The target was a nuclear transport factor 2 family protein from an Armatimonadota bacterium.

Target sequence: MTTQEIAVTLVELCRAGKLDEAYPTLFADNAVHIEGTGEVTTGLSAILANAEAFDAETAVSDVTVQGPFVHGDQFALHYAMTMTTKATGASMPFAEVALYEVSNGKIVSEKFLYGVG

Starting antibody Fv, with heavy (HC) and light (LC) chains each numbered sequentially: VH: DVQLQESGPSLVKPSQTLSLTCSVTGDLVALDYWSWIRKFPGNRLEYMGYVNNQGSTYYNPSLKSRISITRDTSKNQYYLDLNSVTTEDTATYYCANNYLKYWGQGTLVTVSA VL: DIVLTQSPATLSVTPGNSVSLSCRASQSISELLHWYQQKSHESPRLLIKYAKNLLSGIPSRFSGSGSGTDFTLSINSVETEDFGMYFCQQVRQLPRTFGGGTKLEIK

A model of the two together, with the target as the first chain:
């Protein structure tokens, strides 16, 4: 798949609420995930395990995606969503920019940008 | 504490629709992915599909267009409909959460004339 | 579809001895393999995620290893409560698929 095809497919999956299909379909086994805090998770299995831990405590809904913004082997998306803490039912809006790097027809890096203050 | 419980008929005739309900307590159907899995005689397990927190579905291609998974968030339930059943659909049917950590106890459905 | 082949089909063991159960994938699935236990008249119970990550509450005598196509579930010093069926599941690719199972029984 080309970078453009990967980016369009990821947008379609995110808008359909099927992010669980995106990782096995579009990501390399050795992909890295970089949080807005700078914390790095290496490897698809570790990324999925962290996503499961997050999902155990937090539900994500009302996802909107702007993009893709493609340049070379990289693209960016803007995500907006509602996060609900399962234990309390409390909801808050959240938004982030995601930067993706493609190599050999797979996403090898995802980096998230959001305010921490 | 998450609990799931399947309910529905134990006997279905060939060509009919198999319909099952999963009732969920301790979690909200609206906020997660919910799966159906079946176990055939002879211990073969098959992942059937899911409905997720946005109402989107995934269906195993082996079931083609015979399967429908739906939910009713006001009742905190989700459902399996399997159309045009044959004796090959005789199995124990399980509901489960997204990561298959919490399972219902299973319900045996026999397809027989 | 990715095919998972579990072997042996039946494994007889005396309590206190150690065993290893094999799961082989038809293509590489990296580490994206889970292990389940199912005792008679019970639902499957998730033991291990992502080849080696033991779930909270599962006894430490259970462990998992492997990557790519060859995976092993090990039980050190089998206890009587461990007898039953064991299934592997790949989550690398949809549809998610299960192995045919290994029956662990008392010798």
């Amino acid at each position: 798949m080309t970078t453009q095809e990967i980016a369009v497919t990821l947008v379609e999956l995110c808008r359909a609420g099927k992010l669980d299909e995106a990782y096995p379909t579009l990501f390399a086994d050795n992909a890295v995930h970089i949080e807005g805090t700078g914390e790095v998770t290496t490897g698809l299995s570790a990324i999925l395990a962290n996503a499961e831990a997050f999902d155990a405590e937090t539900a994500v809904s009302d996802v909107t995606v702007q993009g893709p913004f493609v340049h070379g082997d990289q693209f960016a998306l803007h995500y907006a969503m509602t996060m609900t803490t399962k234990a309390t039912g409390a909801s808050m809006p959240f938004a982030e920019v995601a930067l993706y790097e493609v190599s050999n027809g797979k996403i090898v890096s995802e980096k998230f940008l959001y305010g921490v203050g | 504490d998450v609990q799931l419980q399947e309910s529905g008929p134990s006997l279905v005739k060939p060509s009919q629709t198999l319909s099952l309900t999963c009732s969920v307590t301790g979690d909200l159907v609206a906020l997660d992915y919910w799966s159906w899995i079946r176990k055939f005689p002879g211990n073969r397990l098959e992942y059937m599909g899911y409905v997720n927190n946005q109402g989107s579905t995934y269906y195993n291609p082996s079931l083609k267009s015979r399967i429908s998974i739906t939910r009713d968030t006001s009742k905190n339930q989700y459902y399996l409909d399997l159309n045009s059943v044959t004796t090959e659909d005789t199995a124990t049917y399980y509901c489960a959460n997204n990561y298959l950590k919490y399972w219902g106890q299973g319900t045996l459905v026999t397809v027989s004339a | 579809d990715i095919v998972l082949t579990q072997s042996p089909a039946t494994l007889s063991v005396t309590p206190g001895n150690s065993v290893s159960l094999s799961c082989r994938a038809s293509q590489s699935i990296s580490e994206l393999l889970h292990w389940y236990q199912q005792k008679s008249h019970e639902s499957p119970r998730l033991l291990i995620k992502y080849a080696k990550n033991l779930l909270s509450g599962i006894p430490s005598r259970f462990s998992g290893s492997g990557s790519g196509t060859d995976f092993t579930l090990s039980i050190n010093s089998v206890e009587t409560e461990d007898f039953g069926m064991y299934f592997c599941q790949q989550v690398r690719q949809l549809p998610r698929t299960f192995g045919g199972g290994t029956k662990l029984e008392i010798k």

All structures and effects on binding were computational predictions, not measurements.

The mutant with HC N52I and HC Y99F was predicted to bind more weakly than the parent, here the starting design. HC I52 rested against target G17 but could not keep the asparagine's hydrogen bond to its backbone. HC F99 stayed against target E52 but, lacking the hydroxyl, lost target D55. The bond from HC Y33 to target D20 also disappeared, and neither swap could be singled out.

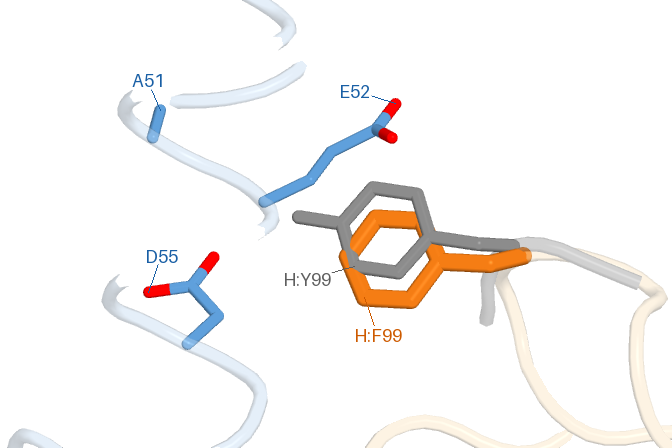
HC Y99F near target E52 and D55, with the old side chain gray, the new one orange and target residues blue. In every panel, a dashed line is a polar contact in that particular model; the text counts only contacts that most of the models share.

With HC S56L and LC S30R, computed affinity was far lower than the parent's. HC S56 had hydrogen-bonded to the backbone of target A16 and touched target K18, while LC S30 had lain against target D29. Larger side chains may have fitted poorly, but the complex could not be modelled reliably enough to tell.

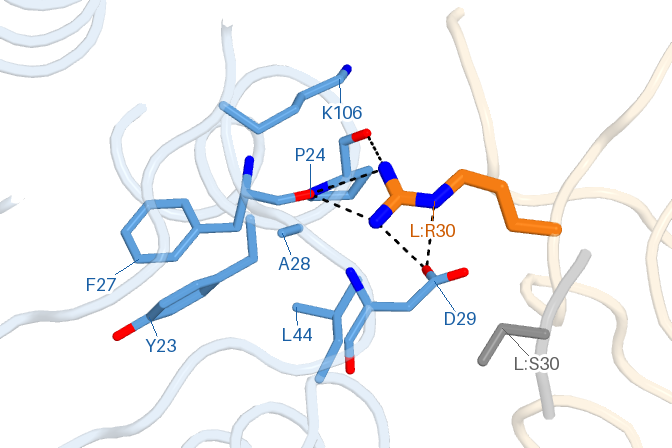
LC S30R near target P24, F27, D29 and K106.

For HC Y50I with HC N52D, the predicted binding verdict was unfavorable. Isoleucine could not replace the tyrosine's hydrogen bonds to target D20 and E21, and the aspartate only grazed target G17. HC Y33 also lost target D20. Leaving this acidic patch with fewer hydrogen-bond donors probably outweighed new contacts with target S61 and T84.

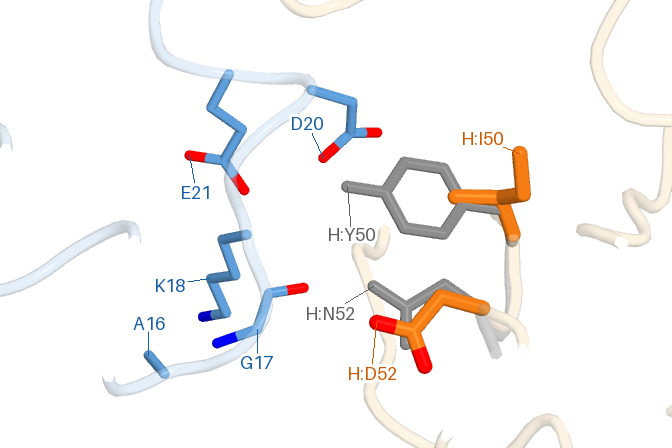
HC N52D and HC Y50I near target G17, D20 and E21.

For the mutant carrying HC N52D and LC S30D, modelled association was strongly disfavored relative to the parent. No dependable placement emerged, so the new contacts were unknown. Plausibly, HC D52 could not donate a hydrogen bond to the backbone of target G17, and LC D30 was repelled by target D29, which the serine had touched.

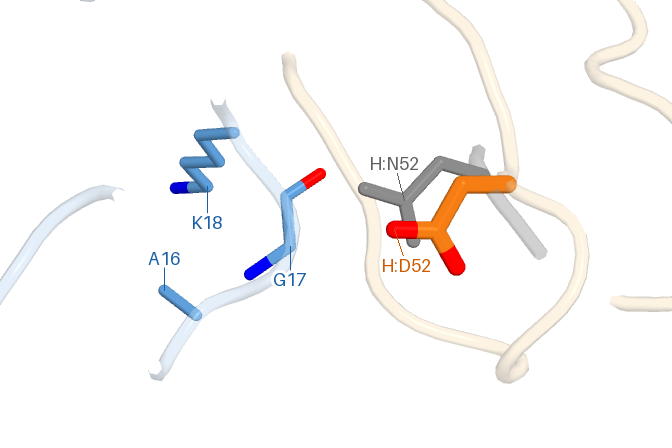
HC N52D near target A16, G17 and K18.

With HC Y58K and LC L32F, predicted binding went down sharply. The lysine formed a salt bridge with target E21, which the tyrosine had only brushed, but neighboring HC T57 lost its backbone hydrogen bond to target K18. LC F32 kept target L48 and traded target S45 for L44. These modest changes did not explain so large a drop.

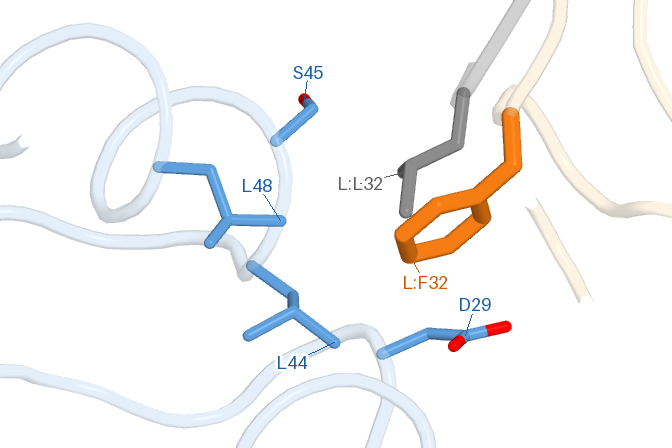
LC L32F near target L44, S45 and L48.

LC L32H with LC K49E appeared to impair modelled binding. LC K49 had formed a salt bridge with target E52, and glutamate put a like charge there instead, a likely cause of the loss. The histidine may also have contributed, since it touched target L44 and S45 but gave up the leucine's hydrophobic contact with target L48.

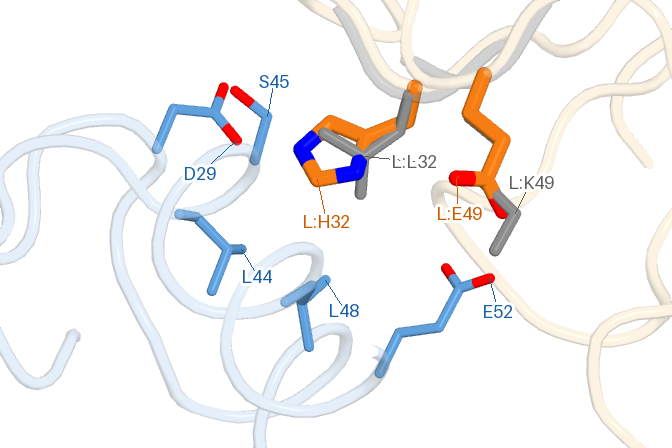
LC L32H and LC K49E near target L44, S45, L48 and E52.

The mutant with HC N52E and HC T57E was expected to show weaker binding than the parent. HC E52 touched target G17 without hydrogen-bonding, and HC E57 lost the backbone bond to target K18, forming no salt bridge in return. HC Y33 and HC Q54 also lost contacts, suggesting that the glutamates disturbed the fit around this target loop.

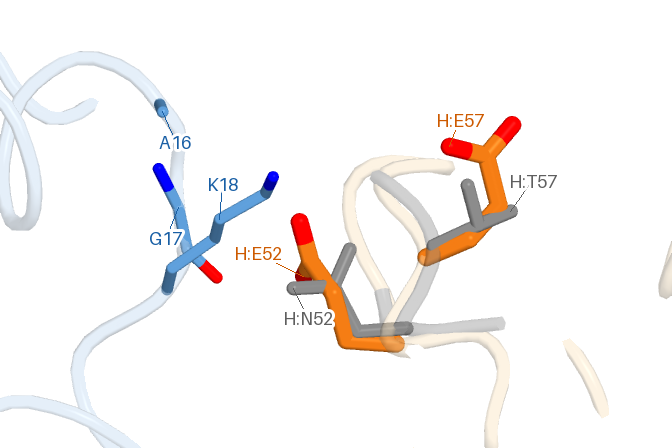
HC N52E and HC T57E near target A16, G17 and K18.

With HC Y99G and LC L32G, computed affinity seemed about the same as the parent's, and the parent was retained. The glycines removed the tyrosine's contacts with target E52 and D55 and nearly all the leucine's packing on target S45 and L48. Hydrogen bonds rearranged elsewhere, and new ones to target K86, D20 and S45 may have offset the losses. Neither side chain appeared indispensable.

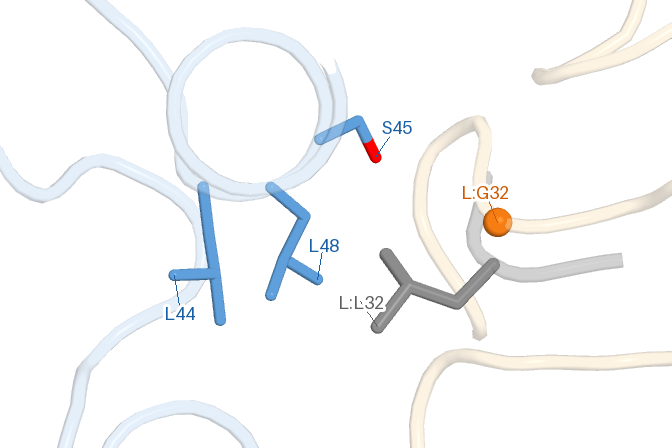
LC L32G near target L44, S45 and L48.

For HC Q54L with LC E31I, the verdict on modelled binding was unfavorable. The leucine extended the glutamine's packing from target G17 to target S61 and V63. The isoleucine remained against target S45 but could not hydrogen-bond to it as LC E31 had. That polar loss may have cost more than the added packing returned.

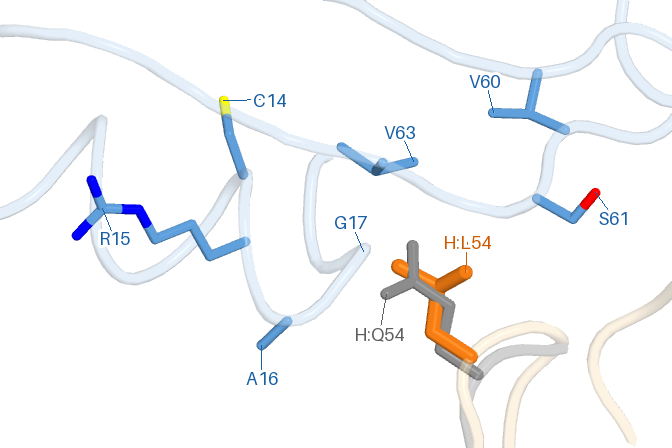
HC Q54L near target G17, S61 and V63.

For the mutant carrying HC S56R and LC R92N, predicted association was heavily disfavored. LC R92 had made a salt bridge with target D29 and hydrogen bonds to the backbone of target P24 and F27, whereas the short, neutral asparagine scarcely reached target P24. HC R56 touched target A16 but lost the serine's bond to its backbone. Both swaps removed polar anchors, so either could have been responsible.

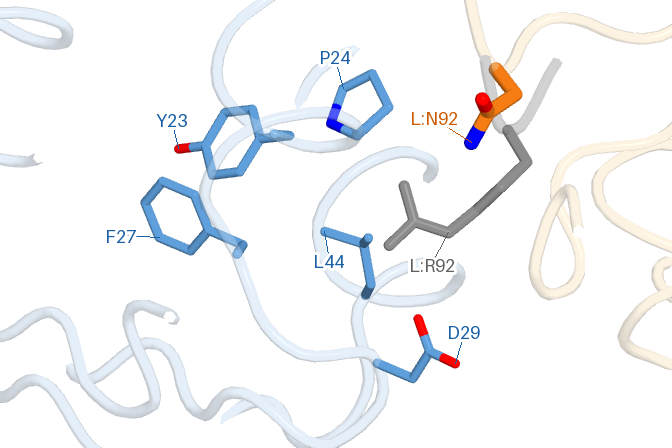
LC R92N near target P24, F27 and D29.

With HC Q54F and LC I29V, predicted binding went up, and this mutant became the parent. Where glutamine had packed only against target G17, the phenylalanine ring spread across target R15, A16, G17 and V63. LC residue 29 made no lasting target contact before or after. The broad aromatic face was therefore the likelier source of the gain, although the swaps were not tested separately.

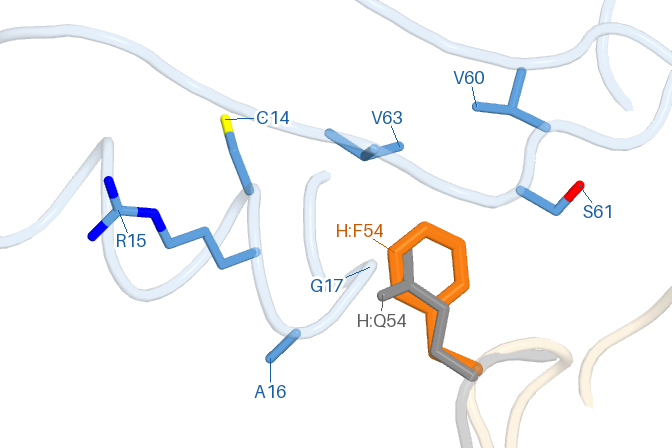
HC Q54F near target R15, A16, G17 and V63.

LC E31W with LC L32F appeared to impair computed binding severely. Tryptophan replaced the hydrogen bond to target S45 with packing on target L44, S45 and L48, while phenylalanine traded target S45 for P24. LC Y50 lost its packing on target S45 and L48, suggesting crowding by the two rings. Earlier mutants that removed LC E31 or introduced LC F32 had also fared poorly.

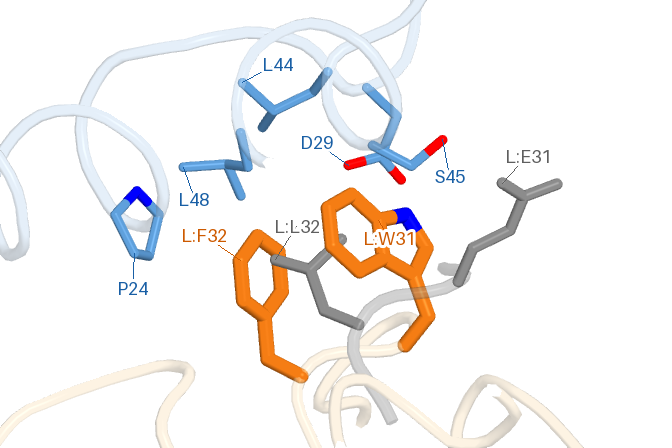
LC L32F and LC E31W near target P24, L44, S45 and L48.

The mutant with HC Y50F and LC Y50T was predicted to bind much more weakly than the parent. HC F50 still lay against target D20 but had no hydroxyl to bond with it. LC Y50 had covered target S45, L48, A49 and E52 and hydrogen-bonded to the last, and threonine kept none of this. Uncovering that helix face was plausibly the larger cost.

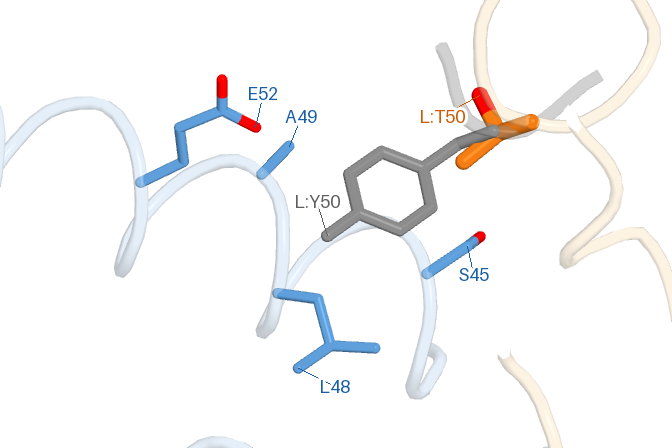
LC Y50T near target S45, L48, A49 and E52.

With HC N52T and LC V91T, computed affinity was higher than the parent's, and both swaps were carried forward. HC T52 gave up hydrogen bonds to the backbone of target A16 and G17, so these were evidently dispensable. LC T91, like the valine, only skimmed target P24. Any benefit seemed indirect: HC N98 replaced HC Y33 in bonding to target D20, and LC L32 gained packing on target P24.

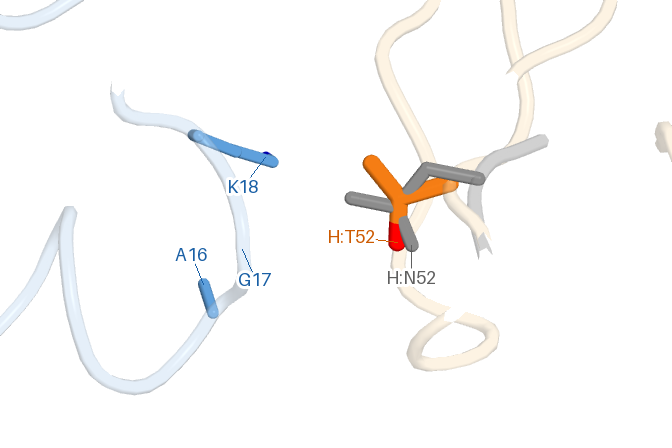
HC N52T near target A16, G17 and K18.

For HC N98Y with LC K52D, the predicted binding verdict was neutral, and the parent was kept. The tyrosine exchanged a hydrogen bond to target D20 for packing against it, perhaps an even trade. LC residue 52 had no persistent target contact as lysine or aspartate, which may explain why reversing its charge was tolerated.

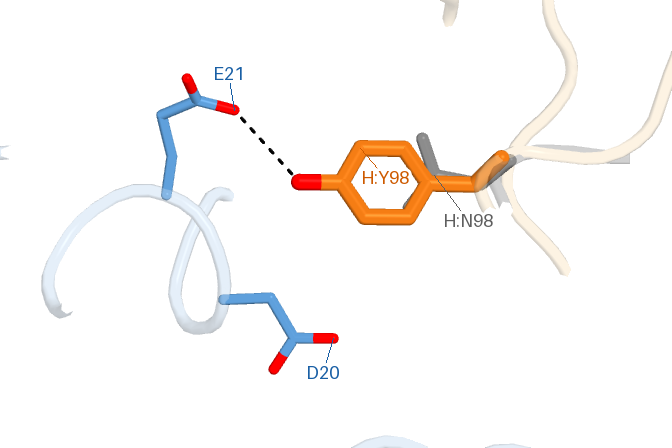
HC N98Y near target D20 and E21.

For the mutant carrying HC Y33K and HC F54Q, modelled association was on par with the parent, and neither swap was adopted. The lysine kept the hydrogen bond to the backbone of target G17 and added a salt bridge with target D20. Glutamine reduced the ring's broad contact to target A16 alone. An electrostatic gain may thus have balanced a loss of packing.

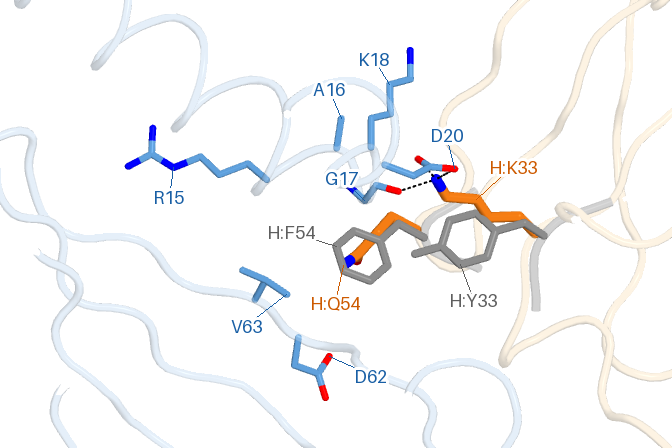
HC F54Q and HC Y33K near target A16, G17, D20 and V63.

The best design carried HC N52T, HC Q54F, LC I29V and LC V91T. Its interface was modelled with confidence, and its predicted binding was far better than that of the starting design.

Final sequence: VH: DVQLQESGPSLVKPSQTLSLTCSVTGDLVALDYWSWIRKFPGNRLEYMGYVTNFGSTYYNPSLKSRISITRDTSKNQYYLDLNSVTTEDTATYYCANNYLKYWGQGTLVTVSA VL: DIVLTQSPATLSVTPGNSVSLSCRASQSVSELLHWYQQKSHESPRLLIKYAKNLLSGIPSRFSGSGSGTDFTLSINSVETEDFGMYFCQQTRQLPRTFGGGTKLEIK

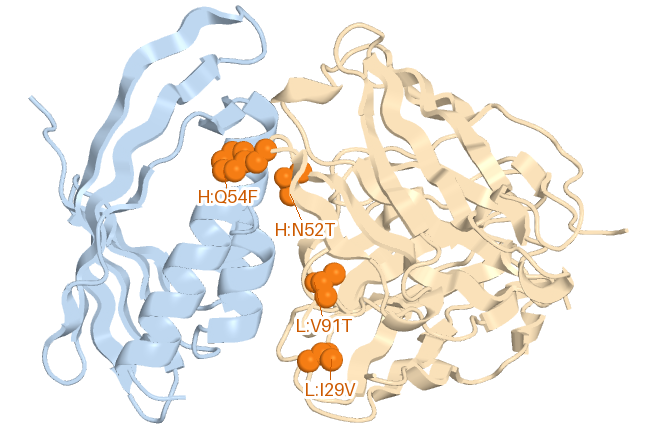
The final complex, with the target pale blue, the binder pale orange and side chains differing from the start as orange spheres.

Overall, the predictions favored an aromatic ring at HC 54 over target R15 to G17 and V63, and tyrosine at LC 50 along target S45, L48 and A49. They also favored hydrogen-bond donors facing target D20 and E21, notably HC Y50, and complementary charges: LC R92 with target D29, LC K49 with target E52, and the unvaried HC D32 with target K86. Small polar residues suited HC 52 and HC 56, as did a hydrogen-bonding side chain at LC 31 beside target S45. Disfavored mutants carried acids or isoleucine at HC 52, larger residues at HC 56, charges at LC 30, hydrophobic residues at LC 31, rings at LC 32, or an acid facing target E52. Because every swap was made alongside another, each of these preferences remained an inference.